Refining a nanobody against a Burkholderia inclusion body protein

The target, an inclusion body protein from the Burkholderia cepacia complex, or possibly one domain of it: MSNIFMQIVYDAEHIWNKWKDNIPSNNSSSNPFQLPHEDIFMVVSPIYLQDPNTQAGPDLSIRAEMGDEIRWAGITVSDDVEYSVIMYNIILNPYVNPNKQVTSTPDPRLAYPYVPVPKESGGVVDPLNCNFQQIPEYFLSCDITDYGEESYSVQFYITRGERKLAYFEWDPKITVSPLD

The starting nanobody: DVQLVESGGGLVQPGGSLRLSCAASGRTFSTLIFGWFRQAPGKEREFVVAINMDGRTGDAVSLEGRFTISRDNAKNTVYLQINSLRPEDTAVYYCASGERFGIGLNLPREVMDYWGQGTLVTVSS

Backbone model:
């Protein structure tokens, strides 16, 4: 059984700057702003790709087995390091395949891996000399339950420092093929 | 592809009401979101109102609830009811649709995949 790590890369600063003047005052976690598929990139290890041309795209094509896990993680690529994203809900589209689920519903999880953190001495960061610390790692987890195409709404908010800026959603697809 | 055909535009007096229709064809109607947008002369096309697949609706906050969208899945038709018409409501009204899934009713025009040709509503002063 494989754990398929999917890193969703958001250009969060660009998304905020592009849309901030269009976001209505009734924006909330239950009324997110829908985004087109630009500026968001779904990335997996190439070993899981059925169609390599779908890497970093909104319509990911993977090969896997029943019971394999998909872990949904989000990160930003922003010039200002104070921007962050948090995916707070992922729902399956009931209108495309109403009698079939290709995955279970993704569910929030925390893990506490030991990760290397470079030491700092006298203002100098030394990446060859690390403390190993438990750092919380957040992702949503679902299991592969069938082959085929699944469509989702991925709901997230963008923060800058400690301030929530706005709530968004976008609708990626995953197509799951057998290993052979 | 989805084809959208608006009808019901015309000349109306202030304080009147009008119902626009949008006939949709080409894809399964129940998997589509719909919205109405409008474009007044010399202005950009603006969001008016949207409806999700589950029938939930949202409108532009500035329109004060005078615009109501509905959908009839049996007839593959979307409606816009416009009440208490004002001269500033004069515009070309566009039906739009998307193959998008979500719960939000904050819909920029950029998420709409299909557009009608528009129908003119003129409110005389």
């Amino acid at each position: 059984m494989s754990n398929i790590f999917m890193q969703i890369v958001y250009d969060a600063e660009h998304i905020w700057n592009k849309w901030k003047d269009n976001i209505p005052s009734n924006n909330s976690s239950s009324n997110p702003f829908q985004l087109p598929h630009e500026d968001i990139f779904m990335v997996v290890s190439p070993i899981y790709l059925q169609d390599p041309n779908t890497q970093a795209g909104p319509d990911l094509s993977i090969r896997a087995e029943m019971g394999d896990e998909i872990r949904w993680a989000g990160i930003t690529v922003s010039d200002d390091v104070e921007y962050s994203v948090i995916m707070y809900n992922i729902i399956l589209n009931p209108y495309v395949n109403p009698n079939k689920q290709v995955t279970s519903t993704p569910d929030p999880r925390l893990a506490y891996p030991y990760v290397p953190v470079p030491k700092e001495s006298g203002g100098v960061v030394d990446p060859l000399n690390c403390n190993f610390q438990q750092i919380p790692e957040y992702f949503l987890s679902c299991d592969i339950t069938d082959y085929g195409e699944e469509s989702y709404s991925v709901q997230f908010y963008i923060t800058r420092g400690e301030r929530k800026l706005a709530y968004f959603e976008w609708d990626p697809k995953i197509t799951v093929s057998p290993l052979d | 592809d989805v084809q959208l055909v608006e009808s019901g535009g015309g000349l109306v007096q202030p304080g009147g009401s009008l119902r626009l229709s949008c006939a949709a064809s080409g894809r399964t109607f129940s998997t589509l979101i719909f919205g109405w947008f409008r474009q007044a002369p010399g202005k950009e096309r603006e969001f008016v109102v949207a409806i999700n697949m589950d029938g939930r609706t949202g409108d532009a906050v500035s329109l004060e609830g005078r615009f109501t969208i509905s959908r009839d899945n049996a007839k593959n038709t979307v409606y816009l009811q416009i009440n208490s018409l004002r001269p500033e409501d004069t515009a070309v009204y566009y039906c739009a649709s998307g193959e998008r899934f979500g719960i939000g009713l904050n819909l920029p025009r950029e998420v709409m995949d299909y557009w009608g040709q528009g129908t003119l509503v003129t409110v005389s002063s």

The site consists mostly of target loops, including Pro24 to Asn27, Ser30 to His37, Asn93 to Tyr95, and Asp171. Strands contribute Ile91, Leu92, Tyr152, Ser153, Gln155 and Glu169, and a helix supplies Trp19. The nanobody meets this surface mainly through CDR3. Numbering runs sequentially along each chain and follows no antibody scheme. All structures and binding effects described here are computed, not measured.

1. The first mutant is Phe101Arg/Ile103Phe, both in CDR3. Phe101 lies against target residues Ile91 to Tyr95, Tyr152 and Ser153, while Ile103 touches the target's Ser30, Pro32 and Gln155. Predicted affinity is much lower than for the starting design, and no reliable binding mode emerges. A charged arginine may be a poor substitute for a well-packed ring, or the new phenylalanine may be too bulky.

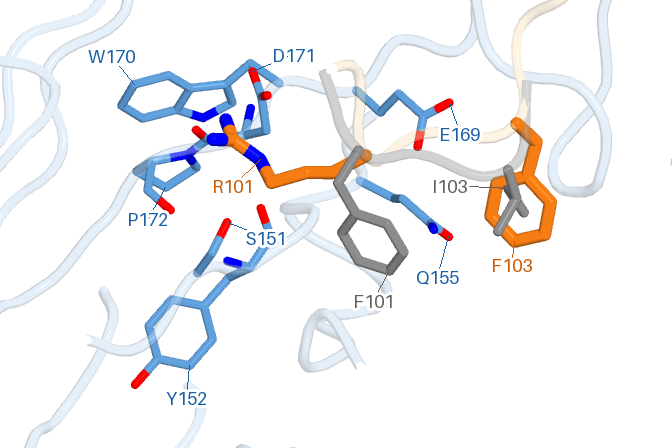
Phe101Arg/Ile103Phe overlaid on the earlier pose near target Tyr152, Gln155 and Asp171, with old side chains gray, new ones orange and target residues blue. Dashes in these pictures mark polar contacts in a single prediction; the description keeps to bonds found in a majority of the models.

2. Asn106Leu/Glu110Phe alters two more CDR3 positions. Asn106 rests on the target's Pro24 and Phe33 and hydrogen-bonds to the backbone of its Asn31 and Gln34; Glu110 touches target Trp19. The mutant has far lower predicted affinity, and its placement is uncertain. Leucine cannot make the side-chain hydrogen bonds of an amide, which is one plausible cause, though the ring at 110 may contribute.

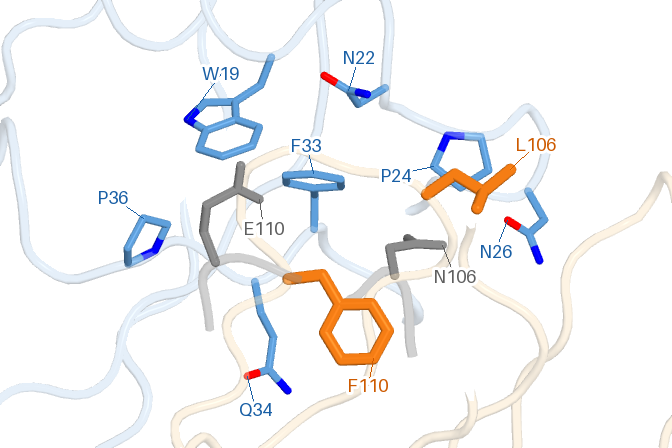
Asn106Leu/Glu110Phe overlaid on the earlier pose beside target Trp19, Pro24 and Phe33.

3. Phe101Thr/Asn106Pro replaces the ring beside target Tyr152 and the asparagine bonded to target Asn31 and Gln34. Predicted affinity falls steeply, leaving no dependable model of the complex. Threonine would cover much less surface than phenylalanine, and proline lacks both a side-chain amide and a backbone NH. Either loss could be enough.

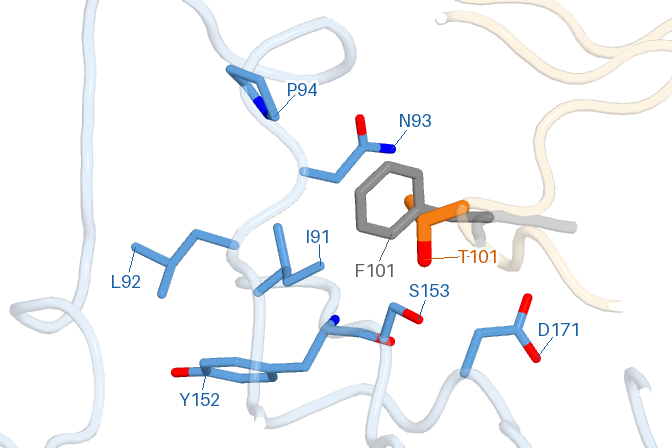
Phe101Thr among target Ile91, Pro94, Tyr152 and Ser153.

4. In Ile103Leu/Leu105Val, one CDR3 replacement affects the isoleucine touching target Ser30, Pro32 and Gln155, and the other a leucine whose backbone bonds to target Asn31. Predicted affinity is higher, and this mutant becomes the running best. Leu103 now packs against target Ile91, and the backbone bonds from 103 to target Glu169 and from 105 to target Asn31 survive. Asn106 gains a hydrogen bond to target Asn27 and contact with Pro32, while the nanobody's Gly104 and Pro108 lose their links to target Gln34 and Trp19, respectively. The loop appears to settle into a better fit, but neither replacement can take the credit alone.

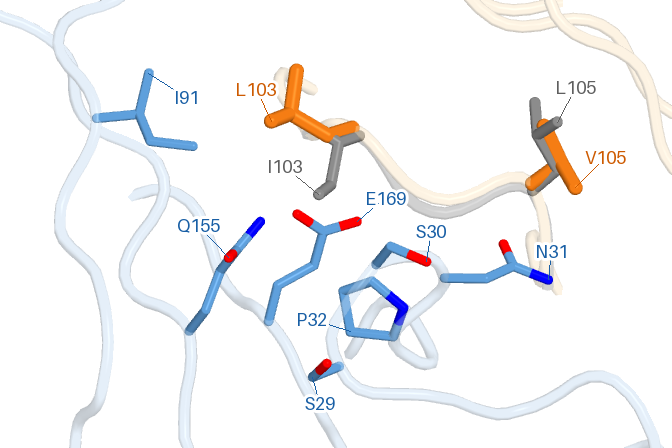
Ile103Leu/Leu105Val near target Asn31, Pro32, Ile91 and Glu169.

5. Leu107Asn/Val111Ile is built on that new running best. Further along CDR3, Leu107 touches target Gln34, and Val111 covers target Gln34, Leu35 and Pro36. The result is a much lower predicted affinity with no trustworthy pose. Isoleucine adds only one carbon, so the likelier cause is trading a nonpolar leucine for a polar amide, although the two effects are not separated.

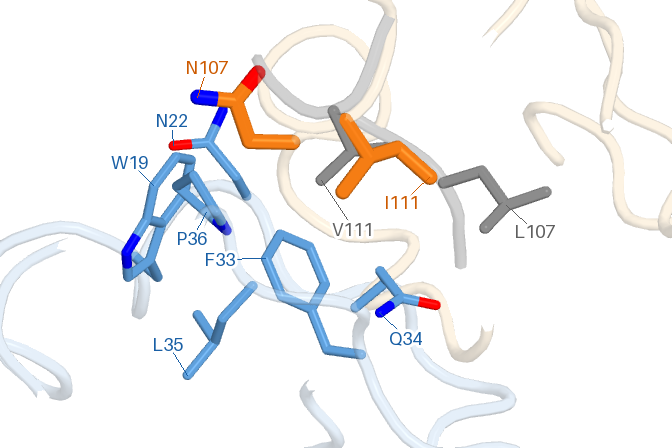
Leu107Asn/Val111Ile overlaid on the earlier pose along target Gln34, Leu35 and Pro36.

6. Next comes Phe101Tyr/Leu103Arg. Both original side chains touch target Ile91, and Phe101 also reaches Leu92 to Pro94, Tyr152 and Ser153. Predicted affinity is far below that of the running best, and the nanobody cannot be placed with confidence. The mutant brings a hydroxyl and a charge to positions that were nonpolar, and such groups are costly to bury without partners.

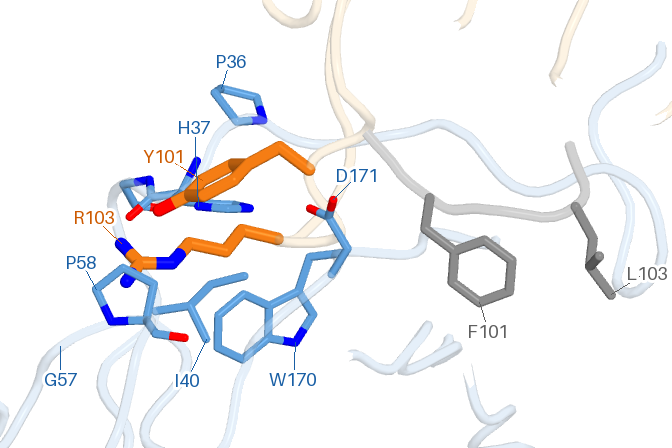
Phe101Tyr/Leu103Arg overlaid on the earlier pose, with target Pro36, His37, Trp170 and Asp171.

7. Arg100Trp/Asn106Ser changes the CDR3 arginine lying against target Asp171 and the asparagine that now hydrogen-bonds to target Asn26 and Asn27. Here predicted affinity is sharply lower, and the binding mode is unresolved. Serine may be too short to reach the asparagine's partners, and a rigid indole may not fit where a flexible arginine does.

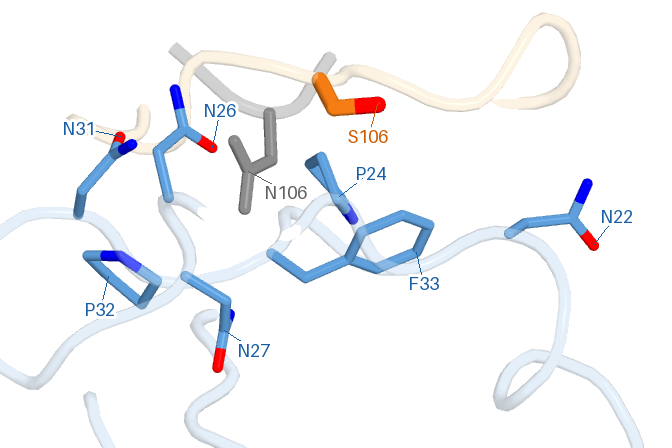
Asn106Ser overlaid on the earlier pose near target Pro24, Asn26 and Asn27.

8. Leu103Ser/Gly104Ala involves two neighbors whose backbones bond to target Glu169, with Leu103 also touching target Ile91. The mutant is predicted to have much lower affinity. Both Glu169 bonds remain, Ser103 touches target Pro32 and bonds to Gln155, and Ala104 touches target Gln34. However, the pose shifts, and the hydrogen bonds from Val105 to target Asn31 and from Asn106 to target Asn26 and Asn27 disappear. The new local contacts probably cannot pay for that disruption further along the loop.

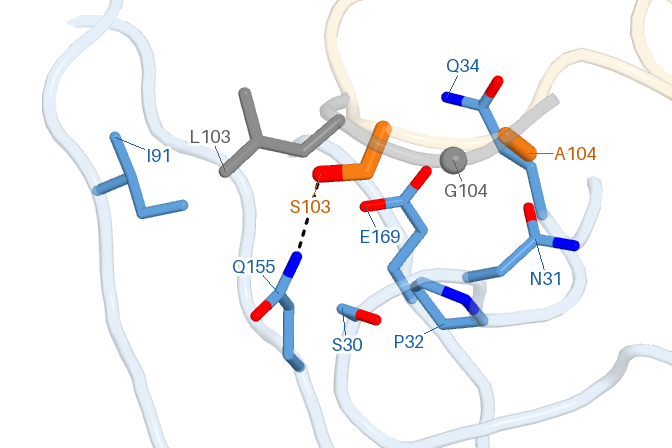
Leu103Ser/Gly104Ala with target Pro32, Gln34, Gln155 and Glu169.

9. Asp54Leu/Gly102Ser pairs a CDR2 replacement with one in CDR3. Asp54 only grazes target Tyr95, and Gly102 has just marginal contact with target Gln34, Ser153 and Glu169. Predicted affinity rises, so both replacements join the running best. Leu54 packs against the tyrosine, and Ser102 hydrogen-bonds to Gln34. Leu103 also gains contact with target Ser153, and Pro108 returns to target Trp19. Leucine plausibly suits an aromatic neighbor better than a carboxylate does, while serine supplies a polar partner with little bulk; their separate shares are unknown.

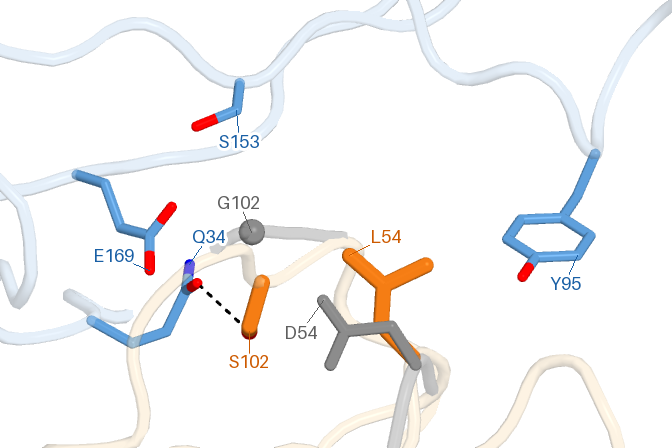
Asp54Leu/Gly102Ser beside target Gln34, Tyr95, Ser153 and Glu169.

10. On this updated design, Phe101Tyr/Val105Leu adds a hydroxyl to the ring beside target Pro94 and Tyr152 and restores the original leucine where the backbone bonds to target Asn31. A large drop in predicted affinity follows, and no convincing pose is found. Because the starting design accommodates Leu105, suspicion falls mainly on Tyr101, which is shared with mutant 6. Its hydroxyl may lack room or a partner.

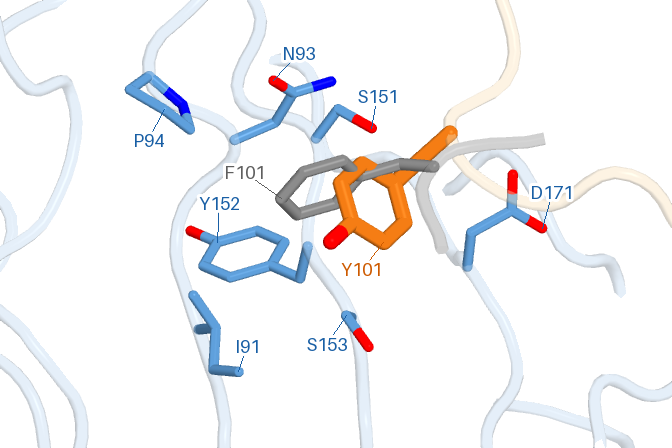
Phe101Tyr near target Ile91, Pro94, Tyr152 and Asp171.

11. The next mutant is Arg100Ser/Val111Ile. In the running best, Arg100 forms a salt bridge with target Asp171, bonds to the backbone of target Leu35 and touches Gln34 and His37; Val111 lies on target Gln34 to Pro36. Predicted affinity is essentially unchanged, and the running best stays as it is. Ser100 keeps only the Gln34 contact, Ile111 touches Gln34 and Pro36, and Leu107 loses its contact with Gln34. Unless the two replacements offset each other, the salt bridge is worth less than it looks. The tolerance of Ile111 also points toward Asn107 as the problem in mutant 5.

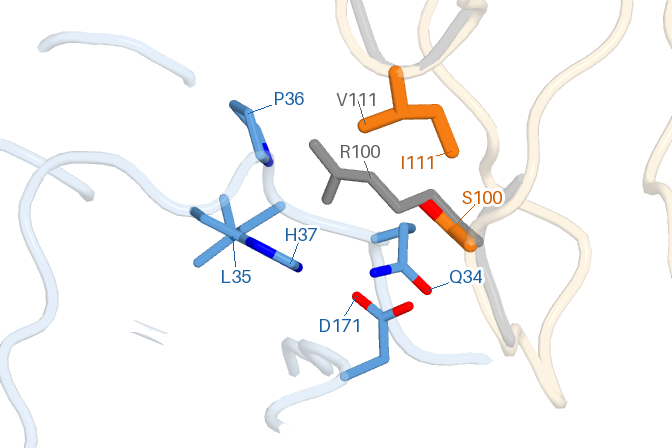
Arg100Ser/Val111Ile alongside target Gln34, Pro36, His37 and Asp171.

12. Ser102Thr/Val105Leu adds one carbon each to the serine bonded to target Gln34 and the valine whose backbone bonds to target Asn31. Predicted affinity is much lower. Yet Thr102 packs on Gln34 and hydrogen-bonds to both it and target Glu169, and Leu105 keeps the backbone bond. Elsewhere, the nanobody's Thr31 loses contact with target Tyr95, and its Arg56 with target Asn31. The extra bulk may nudge CDR1 and CDR2 away, but the contacts do not readily explain so large a drop.

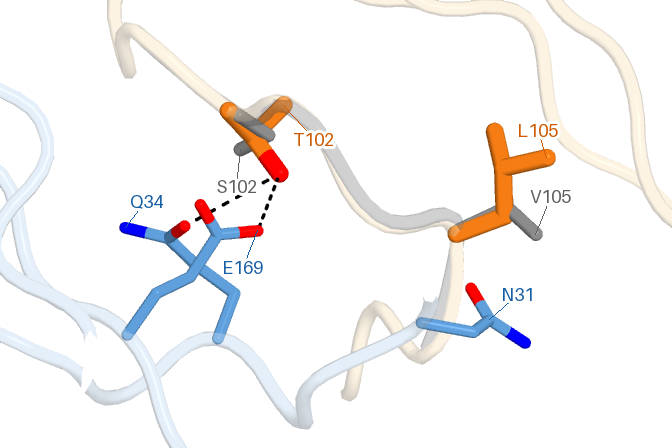
Ser102Thr/Val105Leu with target Asn31, Gln34 and Glu169.

13. Phe101Leu/Ser102Gln acts on the ring packed against target Leu92 to Pro94, Tyr152 and Ser153, and on the adjacent serine bonded to target Gln34. This pair gives far lower predicted affinity and an unreliable pose. Leucine is nonpolar but lacks the ring's broad, flat face, and glutamine may be too long for a position that accepts glycine or serine.

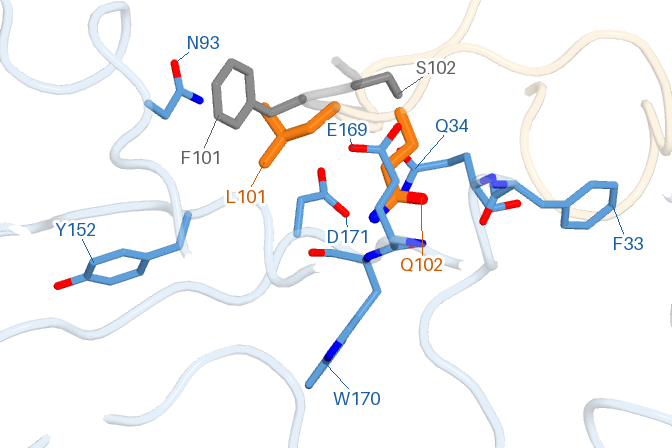
Phe101Leu/Ser102Gln overlaid on the earlier pose near target Gln34, Tyr152 and Glu169.

14. With Ser102Leu/Gly104Met, larger side chains replace the serine bonded to target Gln34 and the glycine whose backbone bonds to target Glu169. Predicted affinity declines greatly. Leu102 touches target Gln34 and Asp171, Met104 only brushes Gln34, and both of the original hydrogen bonds are gone. Arg56 and Val105 also lose their links to target Asn31, as does Asn106 to target Pro24. Together with mutants 8 and 12, this suggests that the middle of CDR3 needs small residues at 102 and 104 to sit close to the target.

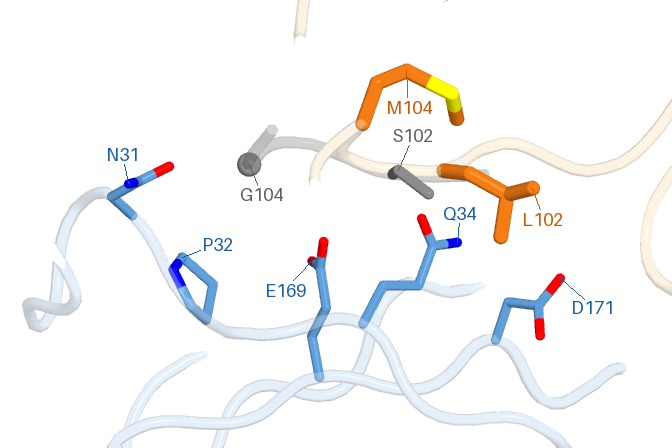
Ser102Leu/Gly104Met among target Asn31, Gln34, Glu169 and Asp171.

15. Arg56Trp/Arg100Lys replaces two arginines. Arg56, in CDR2, bonds to the backbone of target Ser30 and touches target Asn31, while Arg100 pairs with target Asp171. The mutant shows much lower predicted affinity, with no well-defined binding mode. Since position 100 tolerates serine in mutant 11, the bulky tryptophan at 56 is the stronger suspect, though lysine is not tested alone.

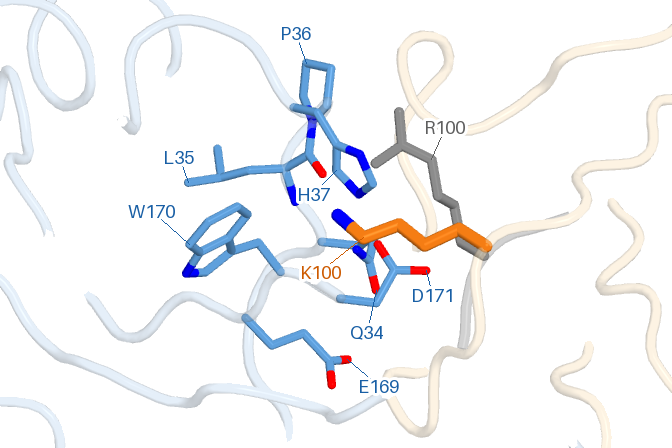
Arg100Lys overlaid on the earlier pose near target Leu35, His37 and Asp171.

16. Phe101Asn/Val111Leu changes the ring beside target Pro94 and Tyr152 and the valine over target Gln34 to Pro36. Predicted affinity is far lower, and the pose is in doubt. A small polar amide is unlikely to reproduce the ring's packing, in keeping with the other replacements at 101, but the differently branched Leu111 could also play a part.

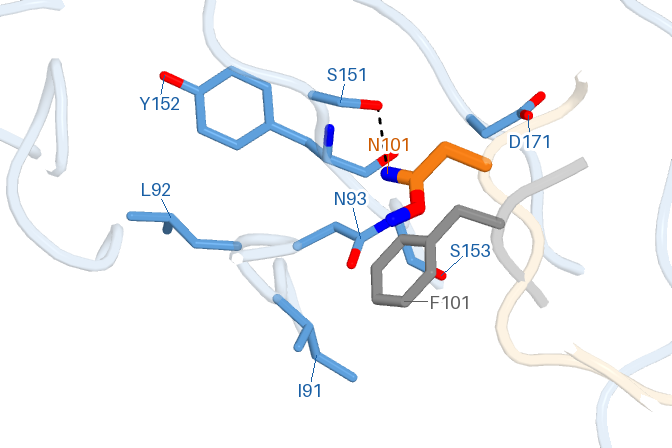
Phe101Asn surrounded by target Ile91, Asn93, Tyr152 and Ser153.

The best design overall is mutant 9, which carries Asp54Leu/Gly102Ser/Ile103Leu/Leu105Val. Its predicted affinity is higher than that of the starting nanobody, and its interface is modelled with confidence.

Its sequence: DVQLVESGGGLVQPGGSLRLSCAASGRTFSTLIFGWFRQAPGKEREFVVAINMLGRTGDAVSLEGRFTISRDNAKNTVYLQINSLRPEDTAVYYCASGERFSLGVNLPREVMDYWGQGTLVTVSS

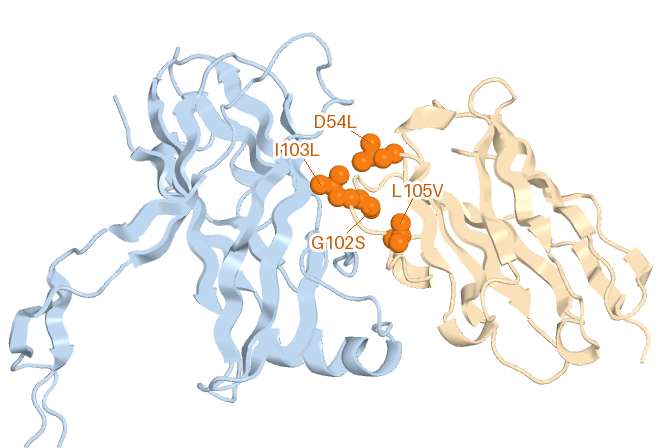
The final complex, with the target pale blue, the nanobody pale orange and the side chains that differ from the start as orange spheres.

Because the replacements all come in pairs, the preferences at single positions remain inferences. The predictions favor an interface carried by CDR3, with phenylalanine at 101 against target Leu92 to Pro94, Tyr152 and Ser153, and asparagine at 106 bonding to target Asn26 and Asn27. Between them, they favor a small serine at 102 for target Gln34, an aliphatic leucine at 103 for target Ile91, glycine at 104 and a compact valine at 105. This stretch presents its backbone to target Asp171, Glu169, Asn31 and Gln34.

Around that core, the predictions favor leucine at 54 against target Tyr95, arginine at 56 beside target Ser30, leucine at 107, and valine or isoleucine at 111. The salt bridge from position 100 appears dispensable. They weigh against replacing Phe101 or Asn106, enlarging Ser102 or Gly104, putting a polar or aromatic side chain at 103, and gaining a local contact at the cost of the loop's other hydrogen bonds.